# Fitting a helical minibinder to an archaeal MoaD/ThiS protein

The binder covers a surface where a phenylalanine, isoleucines and prolines form a nonpolar patch, bordered by charged side chains and exposed loop backbone. That surface belongs to a MoaD/ThiS family protein from a Candidatus Bathyarchaeota archaeon, and the 82-residue binder meets it with two helices. Every structure and every effect on binding described here is computed, not measured.

Target sequence: MEIKVRYFTTLRELAQCVEEEFKLEDDICLEDLIEIIVSKYGDEARRYLYTDENQRIIDPSVRFLINGKDSKVIQGLKTKLKDGDTIAIIPPIGGG

Starting binder: SRRRRRRRRRFRRRRRRIRAEFEELKQLLLENYRNQMKQAGGGEEREEIKKEFLQMLQKLKKFFQRALREVEEEEEEEEEEQ

A model of the two together, with the target as the first chain:
């Protein structure tokens, strides 16, 4: 399946692009996509998207919009992705 | 001087990019808000959607104001280091 990802702030600088297309296997959830992105762009992307200590728990202050809908009103990080989905990664906003 | 003008141009571009990015994110939040309002059943749900939207918008504004201030501070530091 093909997924579009829109980057903002630090991720846009790390990826050197505003938007990127990914060809993924079927049956991939949002959590899997985030790990793929972090694996591609390295430790700085991981520090940006994951909590500080373990860097294995995605930071709950980062928001992911799937086709304009906040993933938390679907199934959160376990939301299954579909062919043609667009994911916007909204940076951690505010103090925490 | 030529060096000073290049530095000013560099920082002006950074601020312009930050402002454009803020507008992009604001439009995404508006789109999400409109989508949630279309699907909302009653007044209580609508009020909660409005509260969440306004809170996110306020946080987004603060984030970009901070980003612009950091660019301003970096520019001032480079001017002092000539």
């Amino acid at each position: 399946m093909e997924i579009k990802v829109r980057y903002f702030t630090t991720l846009r600088e790390l990826a050197q692009c505003v938007e990127e297309e990914f060809k993924l296997e079927d049956d991939i959830c949002l959590e899997d996509l985030i790990e793929i992105i972090v694996s591609k762009y390295g430790d700085e992307a991981r520090r940006y998207l994951y909590t500080d200590e373990n860097q294995r728990i995605i930071d709950p202050s980062v928001r992911f919009l799937i086709n304009g809908k906040d993933s938390k009103v679907i199934q959160g990080l376990k939301t299954k992705l579909k062919d043609g989905d667009t994911i916007a990664i909204i940076p951690p906003i505010g103090g925490g | 001087s030529r060096r000073r003008r290049r530095r000013r141009r560099r920082f002006r571009r950074r601020r312009r990019r930050i402002r454009a990015e803020f507008e992009e994110l604001k439009q995404l939040l508006l789109e999400n808000y409109r989508n949630q309002m279309k699907q909302a059943g009653g007044g209580e749900e609508r009020e909660e959607i409005k509260k969440e939207f306004l809170q996110m918008l306020q946080k987004l504004k603060k984030f970009f104001q901070r980003a612009l201030r950091e660019v301003e501070e970096e520019e001032e530091e480079e001017e002092e280091e000539q």

All mutations are in the binder. Each step is built on, and compared with, the baseline, meaning the best design up to that point.

## The nonpolar patch and its borders

What do p.Leu28Phe, p.Leu60Met and p.Phe64Leu do together? On the first helix, Leu28 rests against target Phe8; on the second, Leu60 lies against target Ile93 and Phe64 grazes target Thr9. Predicted affinity is about the same, so the baseline stays. Phe28 extends to target Arg6, Ala88 and Ile90, but Met60 only brushes Ile93 and Leu64 has no steady partner. The pose also shifts, costing binder Glu21 its hold on target Phe8 and Thr9, so gains and losses may cancel.

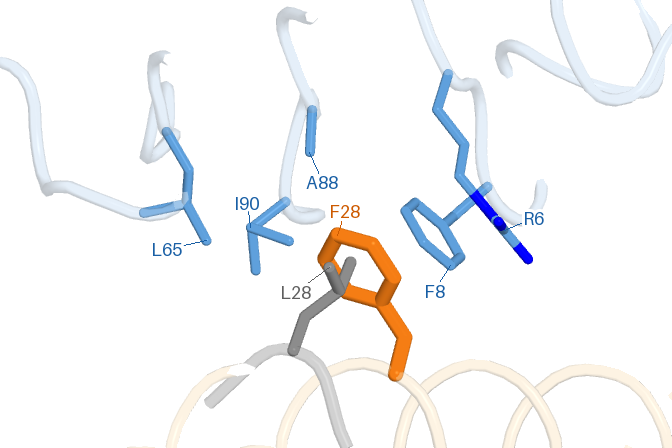
The p.Leu28Phe site, with the old side chain gray, the new one orange, and target Arg6, Phe8, Ala88 and Ile90 blue. Only one of the repeated predictions is pictured each time, with dashes for its possible hydrogen bonds; only those that persist from model to model count as bonds in the text.

How does the binder respond to p.Glu21Gln, p.Gln39Lys and p.Phe63Tyr? Glu21 lies against target Phe8, Thr9 and Arg12 and hydrogen-bonds to the Thr9 backbone. Gln39 skims target Lys69, and Phe63 sits on target Thr9. The modelled interaction gets weaker, and the mutations are dropped. No reliable pose emerges to explain why, though Lys39 could be repelled by Lys69.

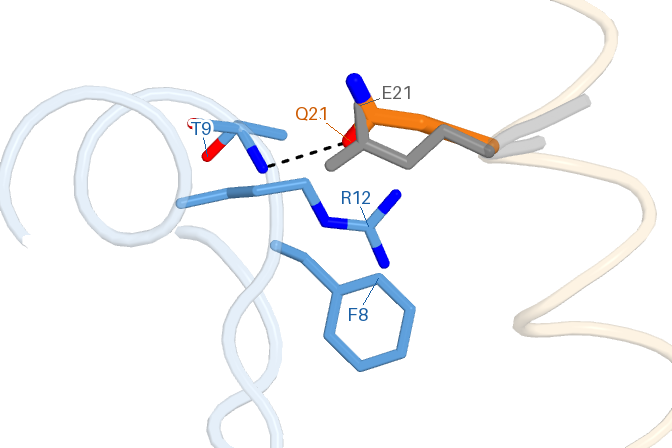
The p.Glu21Gln mutation beside target Phe8, Thr9 and Arg12.

What happens with p.Asn35Trp alone? Asn35 makes only glancing contact with target Asn67 and Gly68. The result is a predicted gain, and Trp35 enters the baseline. It settles against target Lys69, probably because its broad ring can cover the nonpolar stem of a lysine that the short asparagine misses.

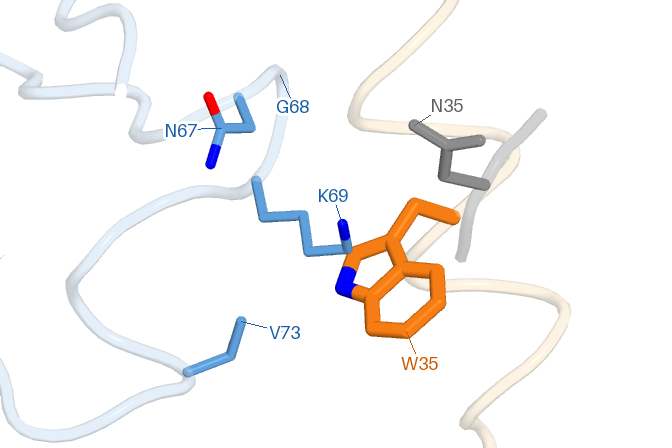
The p.Asn35Trp mutation near target Asn67, Gly68, Lys69 and Val73.

How does p.Leu25Val affect the middle of the patch? Leu25 presses on target Phe8 and Ile90. Predicted affinity increases, and the valine is kept. Val25 retains those partners and adds target Pro91, while binder Phe63 moves from target Ile93 to Pro91. A compact, branched side chain may let the helices sit more snugly.

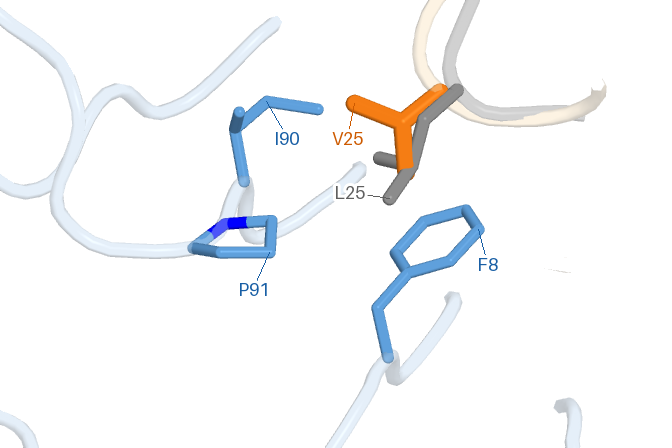
The p.Leu25Val mutation with target Phe8, Ile90 and Pro91.

What follows from p.Glu24Asp, p.Leu28Ile, p.Lys59Leu and p.Leu60Phe? Glu24 forms salt bridges with target Arg6 and Arg12 and touches Phe8. Leu28 meets target Arg6 and Phe8, while Lys59 and Leu60 lean on target Ile93. There is a large predicted loss, and the baseline stands. The variant cannot be placed with confidence. Aspartate may be too short to span the arginines, but any of the mutations could contribute.

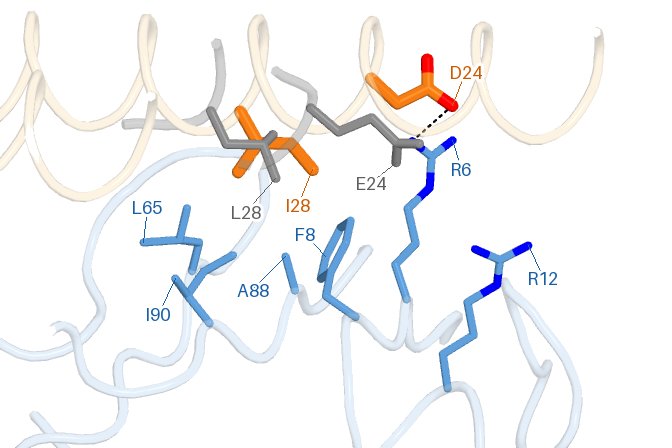
The p.Leu28Ile and p.Glu24Asp mutations facing target Arg6, Phe8 and Arg12.

Where do p.Leu29Tyr, p.Asn32Glu and p.Met56Leu lead? Leu29 brushes target Ile90 and Ile93, Asn32 hydrogen-bonds to the backbone of target Asp70, and Met56 contacts target Arg63, Ile93 and Gly94. The modelled interaction gets much weaker, so none is adopted. With no dependable pose, the cause is uncertain: Glu32 would bring negative charge toward Asp70, and Tyr29 might crowd the isoleucines.

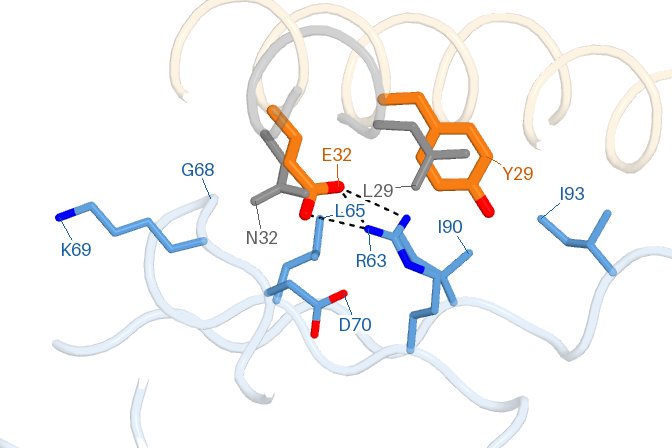
The p.Asn32Glu and p.Leu29Tyr mutations near target Asp70, Ile90 and Ile93.

What is the effect of p.Val25Trp, p.Leu28Lys and p.Phe64His? Val25 sits among target Phe8, Ile90 and Pro91, Leu28 against target Arg6 and Phe8, and Phe64 against target Thr9. Predicted affinity decreases sharply, and the variant is discarded. Its position on the target is unresolved. Tryptophan plausibly overfills the space that valine occupies, and lysine would put a positive charge beside Phe8 and Arg6.

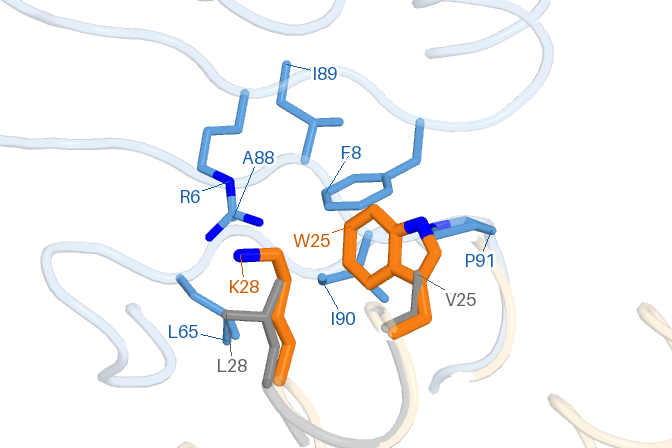
The p.Val25Trp and p.Leu28Lys mutations, overlaid on the baseline pose, with target Arg6, Phe8, Ile90 and Pro91.

## The loops around target Thr9, Asp70 and Ile93

What comes of p.Arg14Lys, p.Glu21Gln, p.Lys59Asn and p.Gln65Lys? Binder Arg14 and Gln65 have no lasting target contact. Glu21 bonds to the target's Thr9 backbone and touches Phe8 and Arg12, and Lys59 rests on target Ile93. The modelled interaction gets stronger, and all four join the baseline. Gln21 keeps the backbone bond and the Arg12 contact, Lys14 and Lys65 stay unengaged, and Asn59 adds a hydrogen bond to the Ile93 backbone. That bond is a plausible reason, although no step isolates it.

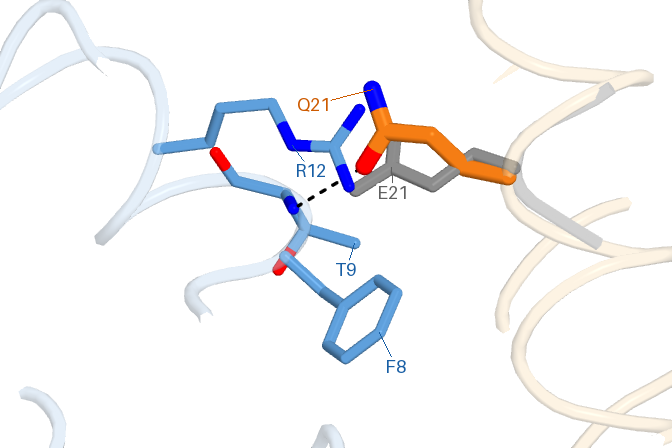
The p.Glu21Gln mutation with target Phe8, Thr9 and Arg12.

How do p.Gln21Glu, p.Leu28Phe, p.Asn32Arg and p.Glu52Asp play out? Gln21 and Asn32 bond to the target backbone at Thr9 and Asp70, respectively, and Leu28 covers target Phe8. Glu52 forms salt bridges with target Arg63 and Lys72, close to the like-charged Asp70. A large predicted loss leaves the baseline in place, and no trustworthy pose results. Glu21 and Phe28 were tolerated earlier, which points tentatively to the long Arg32, the shortened Asp52 or the combination.

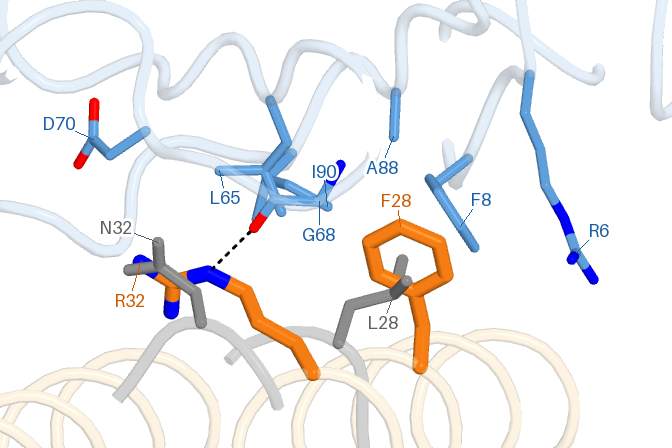
The p.Leu28Phe and p.Asn32Arg mutations near target Phe8, Leu65 and Asp70.

What about p.Asn32Val, p.Trp35His, p.Met56Leu and p.Gln58Val? Asn32 bonds to target Asp70, Trp35 covers target Lys69 and Val73, Met56 grazes target Arg63, Ile93 and Gly94, and Gln58 has no steady partner. The modelled interaction holds roughly level, and the baseline is retained. Val32 trades the bond for contact with target Leu65, His35 keeps only Lys69, Leu56 fits against Arg63 and Ile93, and Val58 stays unengaged. New nonpolar contact may offset what is given up.

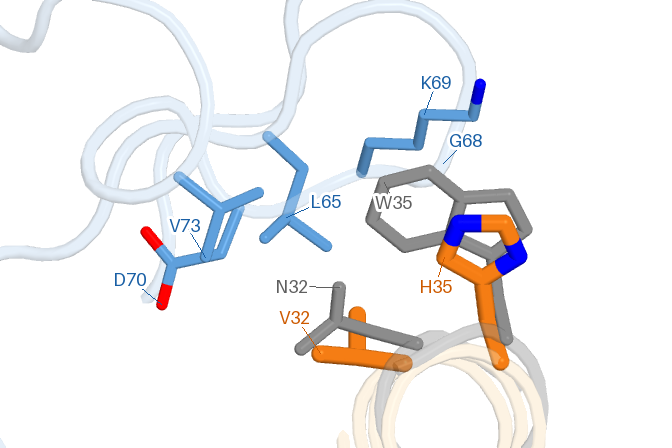
The p.Asn32Val and p.Trp35His mutations among target Leu65, Lys69, Asp70 and Val73.

What does p.Asn32Ala do by itself? Asn32 supplies the hydrogen bond to the backbone of target Asp70. Predicted affinity hardly moves, and asparagine stays. Ala32 only skims target Leu65, Gly68 and Asp70. Binder Trp35 loses target Val73, but binder Glu52 is no longer close to Asp70's negative charge. The bond seems dispensable, perhaps because relief of that repulsion compensates.

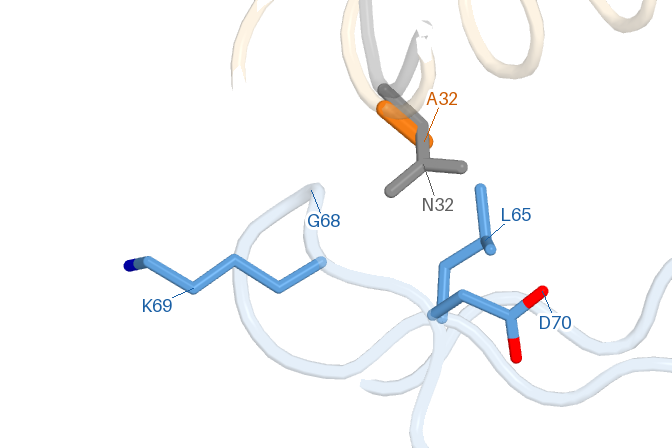
The p.Asn32Ala mutation beside target Leu65, Gly68 and Asp70.

How does the interface take p.Gln21Lys, p.Leu29Phe and p.Phe63Leu? Gln21 meets target Thr9 and Arg12, Leu29 touches target Ile93, and Phe63 spans target Thr9, Pro91 and Pro92. The modelled interaction gets far weaker, and the set is rejected. No convincing pose is found. Lys21 could be repelled by Arg12, and Phe29 may be too bulky.

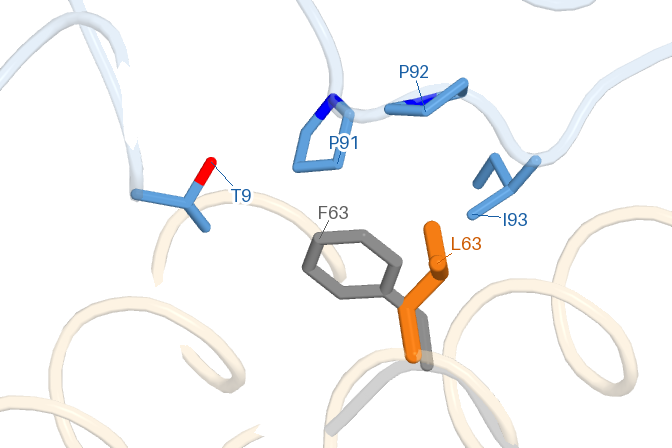
The p.Phe63Leu mutation, overlaid on the baseline pose, with target Thr9, Pro91 and Pro92.

What results from p.Leu28Gln, p.Leu29Phe and p.Asn59Gln? Leu28 lies on target Phe8, Leu29 on target Ile93, and Asn59 bonds to the Ile93 backbone. Predicted affinity decreases steeply, so the baseline remains. The binder adopts a different pose: Gln28 bonds to the target's Thr9 backbone and touches Arg12, Phe29 meets target Ile90 and Ile93, and Gln59 only grazes Ile93. Losing the nonpolar cover over Phe8 while enlarging position 29 may displace the helix.

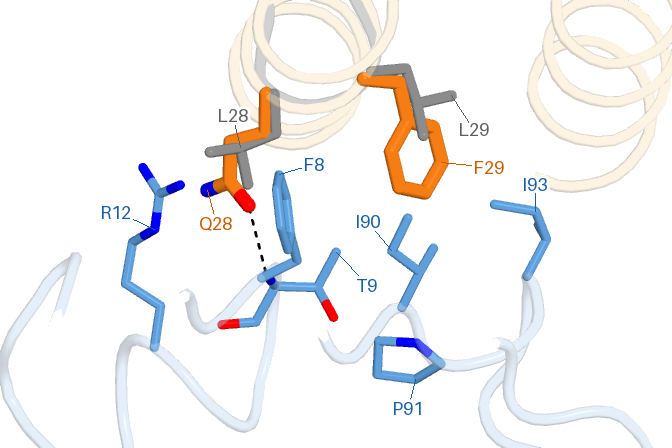
The p.Leu28Gln and p.Leu29Phe mutations, with the old binder overlaid on the new pose, near target Phe8, Thr9, Arg12 and Ile93.

What changes with p.Asn32Ala, p.Trp35His, p.Gln39Arg and p.Glu52Ala? Asn32 bonds to target Asp70, Trp35 covers target Lys69 and Val73, Gln39 has no stable contact, and Glu52 pairs with target Arg63 and Lys72. This step brings a predicted loss and is set aside. Ala32 makes only light contacts, His35 keeps just Lys69, Arg39 brushes Val73, and Ala52 has no steady partner. Because Ala32 and His35 each appeared in neutral steps, the missing salt bridges are a likely cause.

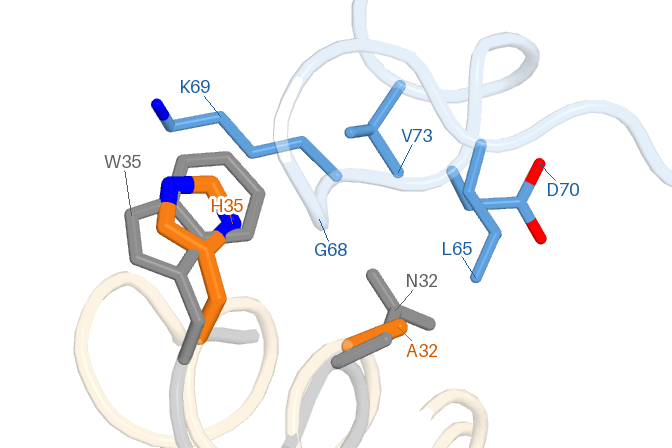
The p.Asn32Ala and p.Trp35His mutations near target Lys69, Asp70 and Val73.

## Around the target's prolines

How does p.Val25Ile compare with the baseline? Val25 nestles among target Phe8, Ile90 and Pro91. The modelled interaction is essentially unchanged, and valine stays. Ile25 touches the same residues, suggesting that either side chain branched near the backbone fits here.

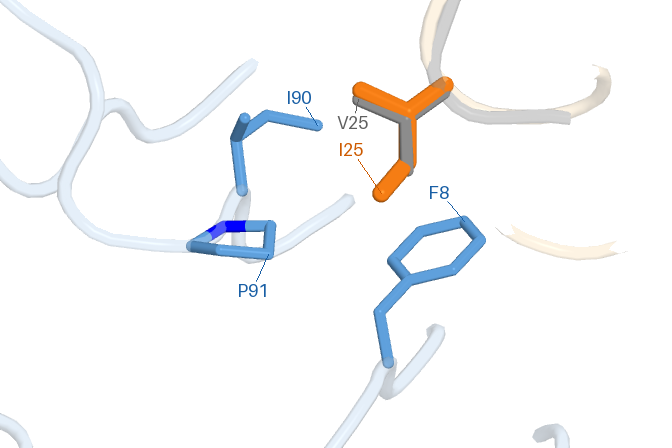
The p.Val25Ile mutation with target Phe8, Ile90 and Pro91.

What does p.Phe63Leu do on its own? Phe63 lies across target Thr9, Pro91 and Pro92. There is no clear predicted gain or loss, so the baseline holds. Leu63 keeps only Pro91, while binder Met56 settles onto target Gly94, possibly compensating. The earlier loss involving Leu63 therefore probably depended on its accompanying mutations.

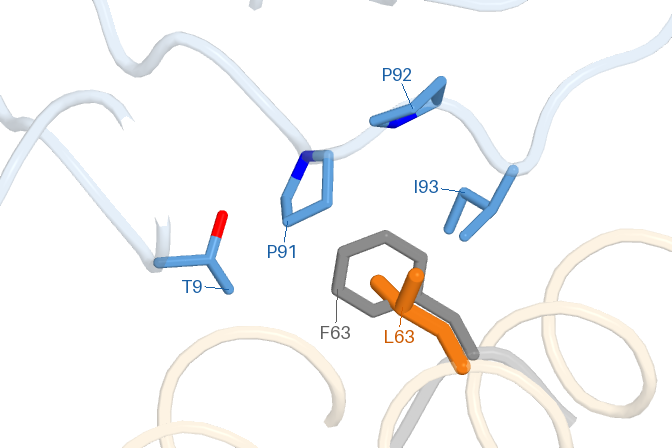
The p.Phe63Leu mutation beside target Thr9, Pro91 and Pro92.

How do p.Glu24Tyr, p.Val25Phe, p.Asn32Thr and p.Phe63Ile act together? Glu24 bridges target Arg6 and Arg12, Val25 meets target Phe8, Ile90 and Pro91, Asn32 bonds to target Asp70, and Phe63 covers target Thr9 and the prolines. Predicted affinity decreases greatly, and nothing is carried forward. The pose is too uncertain to interpret, but tyrosine cannot form the salt bridges, and Phe25 may crowd the patch.

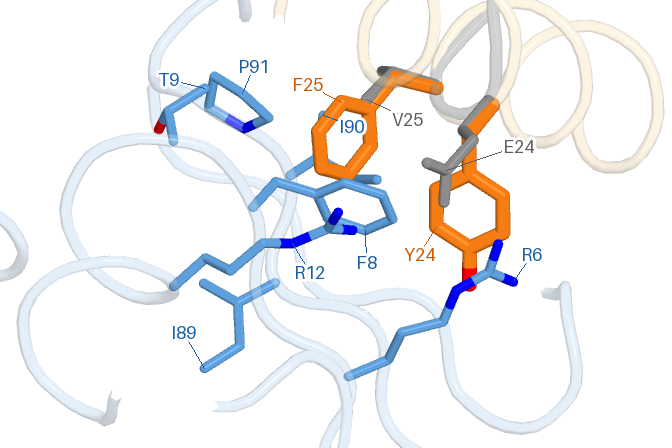
The p.Val25Phe and p.Glu24Tyr mutations, overlaid on the baseline pose, with target Arg6, Phe8, Arg12 and Pro91.

What do p.Met56Leu, p.Phe63Tyr and p.Ala67Leu do on the second helix? Met56 skims target Arg63, Ile93 and Gly94, Phe63 rests on target Thr9, Pro91 and Pro92, and Ala67 has no steady contact. The modelled interaction gets stronger, and this becomes the baseline. Leu56 lies against Arg63 and Ile93, Tyr63 adds Ile93 and a hydrogen bond to Thr9, and Leu67 reaches Thr9. Fuller enclosure of Thr9 may explain the gain. Credit cannot be divided, however, and Leu56 and Tyr63 each appeared earlier in a set with a predicted loss.

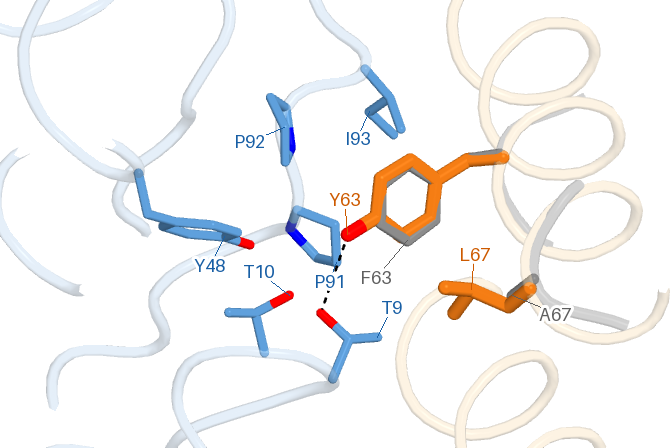
The p.Phe63Tyr and p.Ala67Leu mutations around target Thr9, Pro91, Pro92 and Ile93.

## The whole interface

That baseline is the best design overall, with a confidently modelled interface and a large predicted gain over the start. It carries p.Arg14Lys, p.Glu21Gln, p.Leu25Val, p.Asn35Trp, p.Met56Leu, p.Lys59Asn, p.Phe63Tyr, p.Gln65Lys and p.Ala67Leu.

Final binder: SRRRRRRRRRFRRKRRRIRAQFEEVKQLLLENYRWQMKQAGGGEEREEIKKEFLQLLQNLKKYFKRLLREVEEEEEEEEEEQ

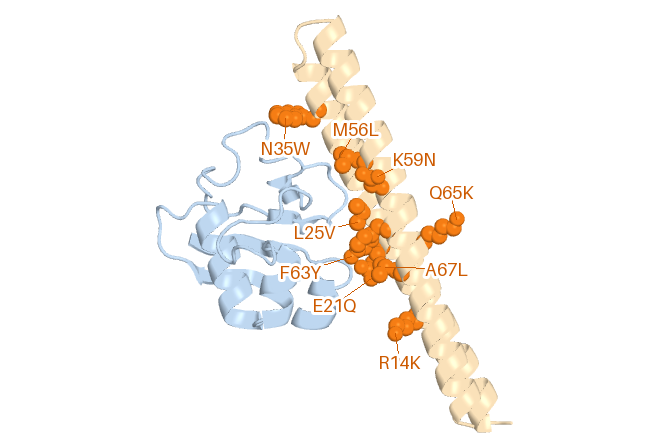
The final complex, with the target pale blue, the binder pale orange and side chains that differ from the start as orange spheres.

On the first helix, the predictions favor valine or isoleucine at position 25 and a nonpolar residue such as Leu28 over target Phe8. Gln21 bonds to the target's Thr9 backbone, Glu24 pairs with target Arg6 and Arg12, and Trp35 covers target Lys69. Position 32 accepts asparagine or alanine.

On the second helix, they favor Glu52 opposite target Arg63, with Leu56, Leu60 and the backbone-bonding Asn59 around target Ile93. Tyr63, Phe64 and Leu67 surround target Thr9. Only the predicted gains at 25 and 35 come from isolated mutations.

The changes to avoid are inferred from combined mutations: aromatic rings at 25 or 29, polar or charged residues at 28, lysine at 21, long charged side chains at 32, and shortening or removing the glutamates at 24 and 52.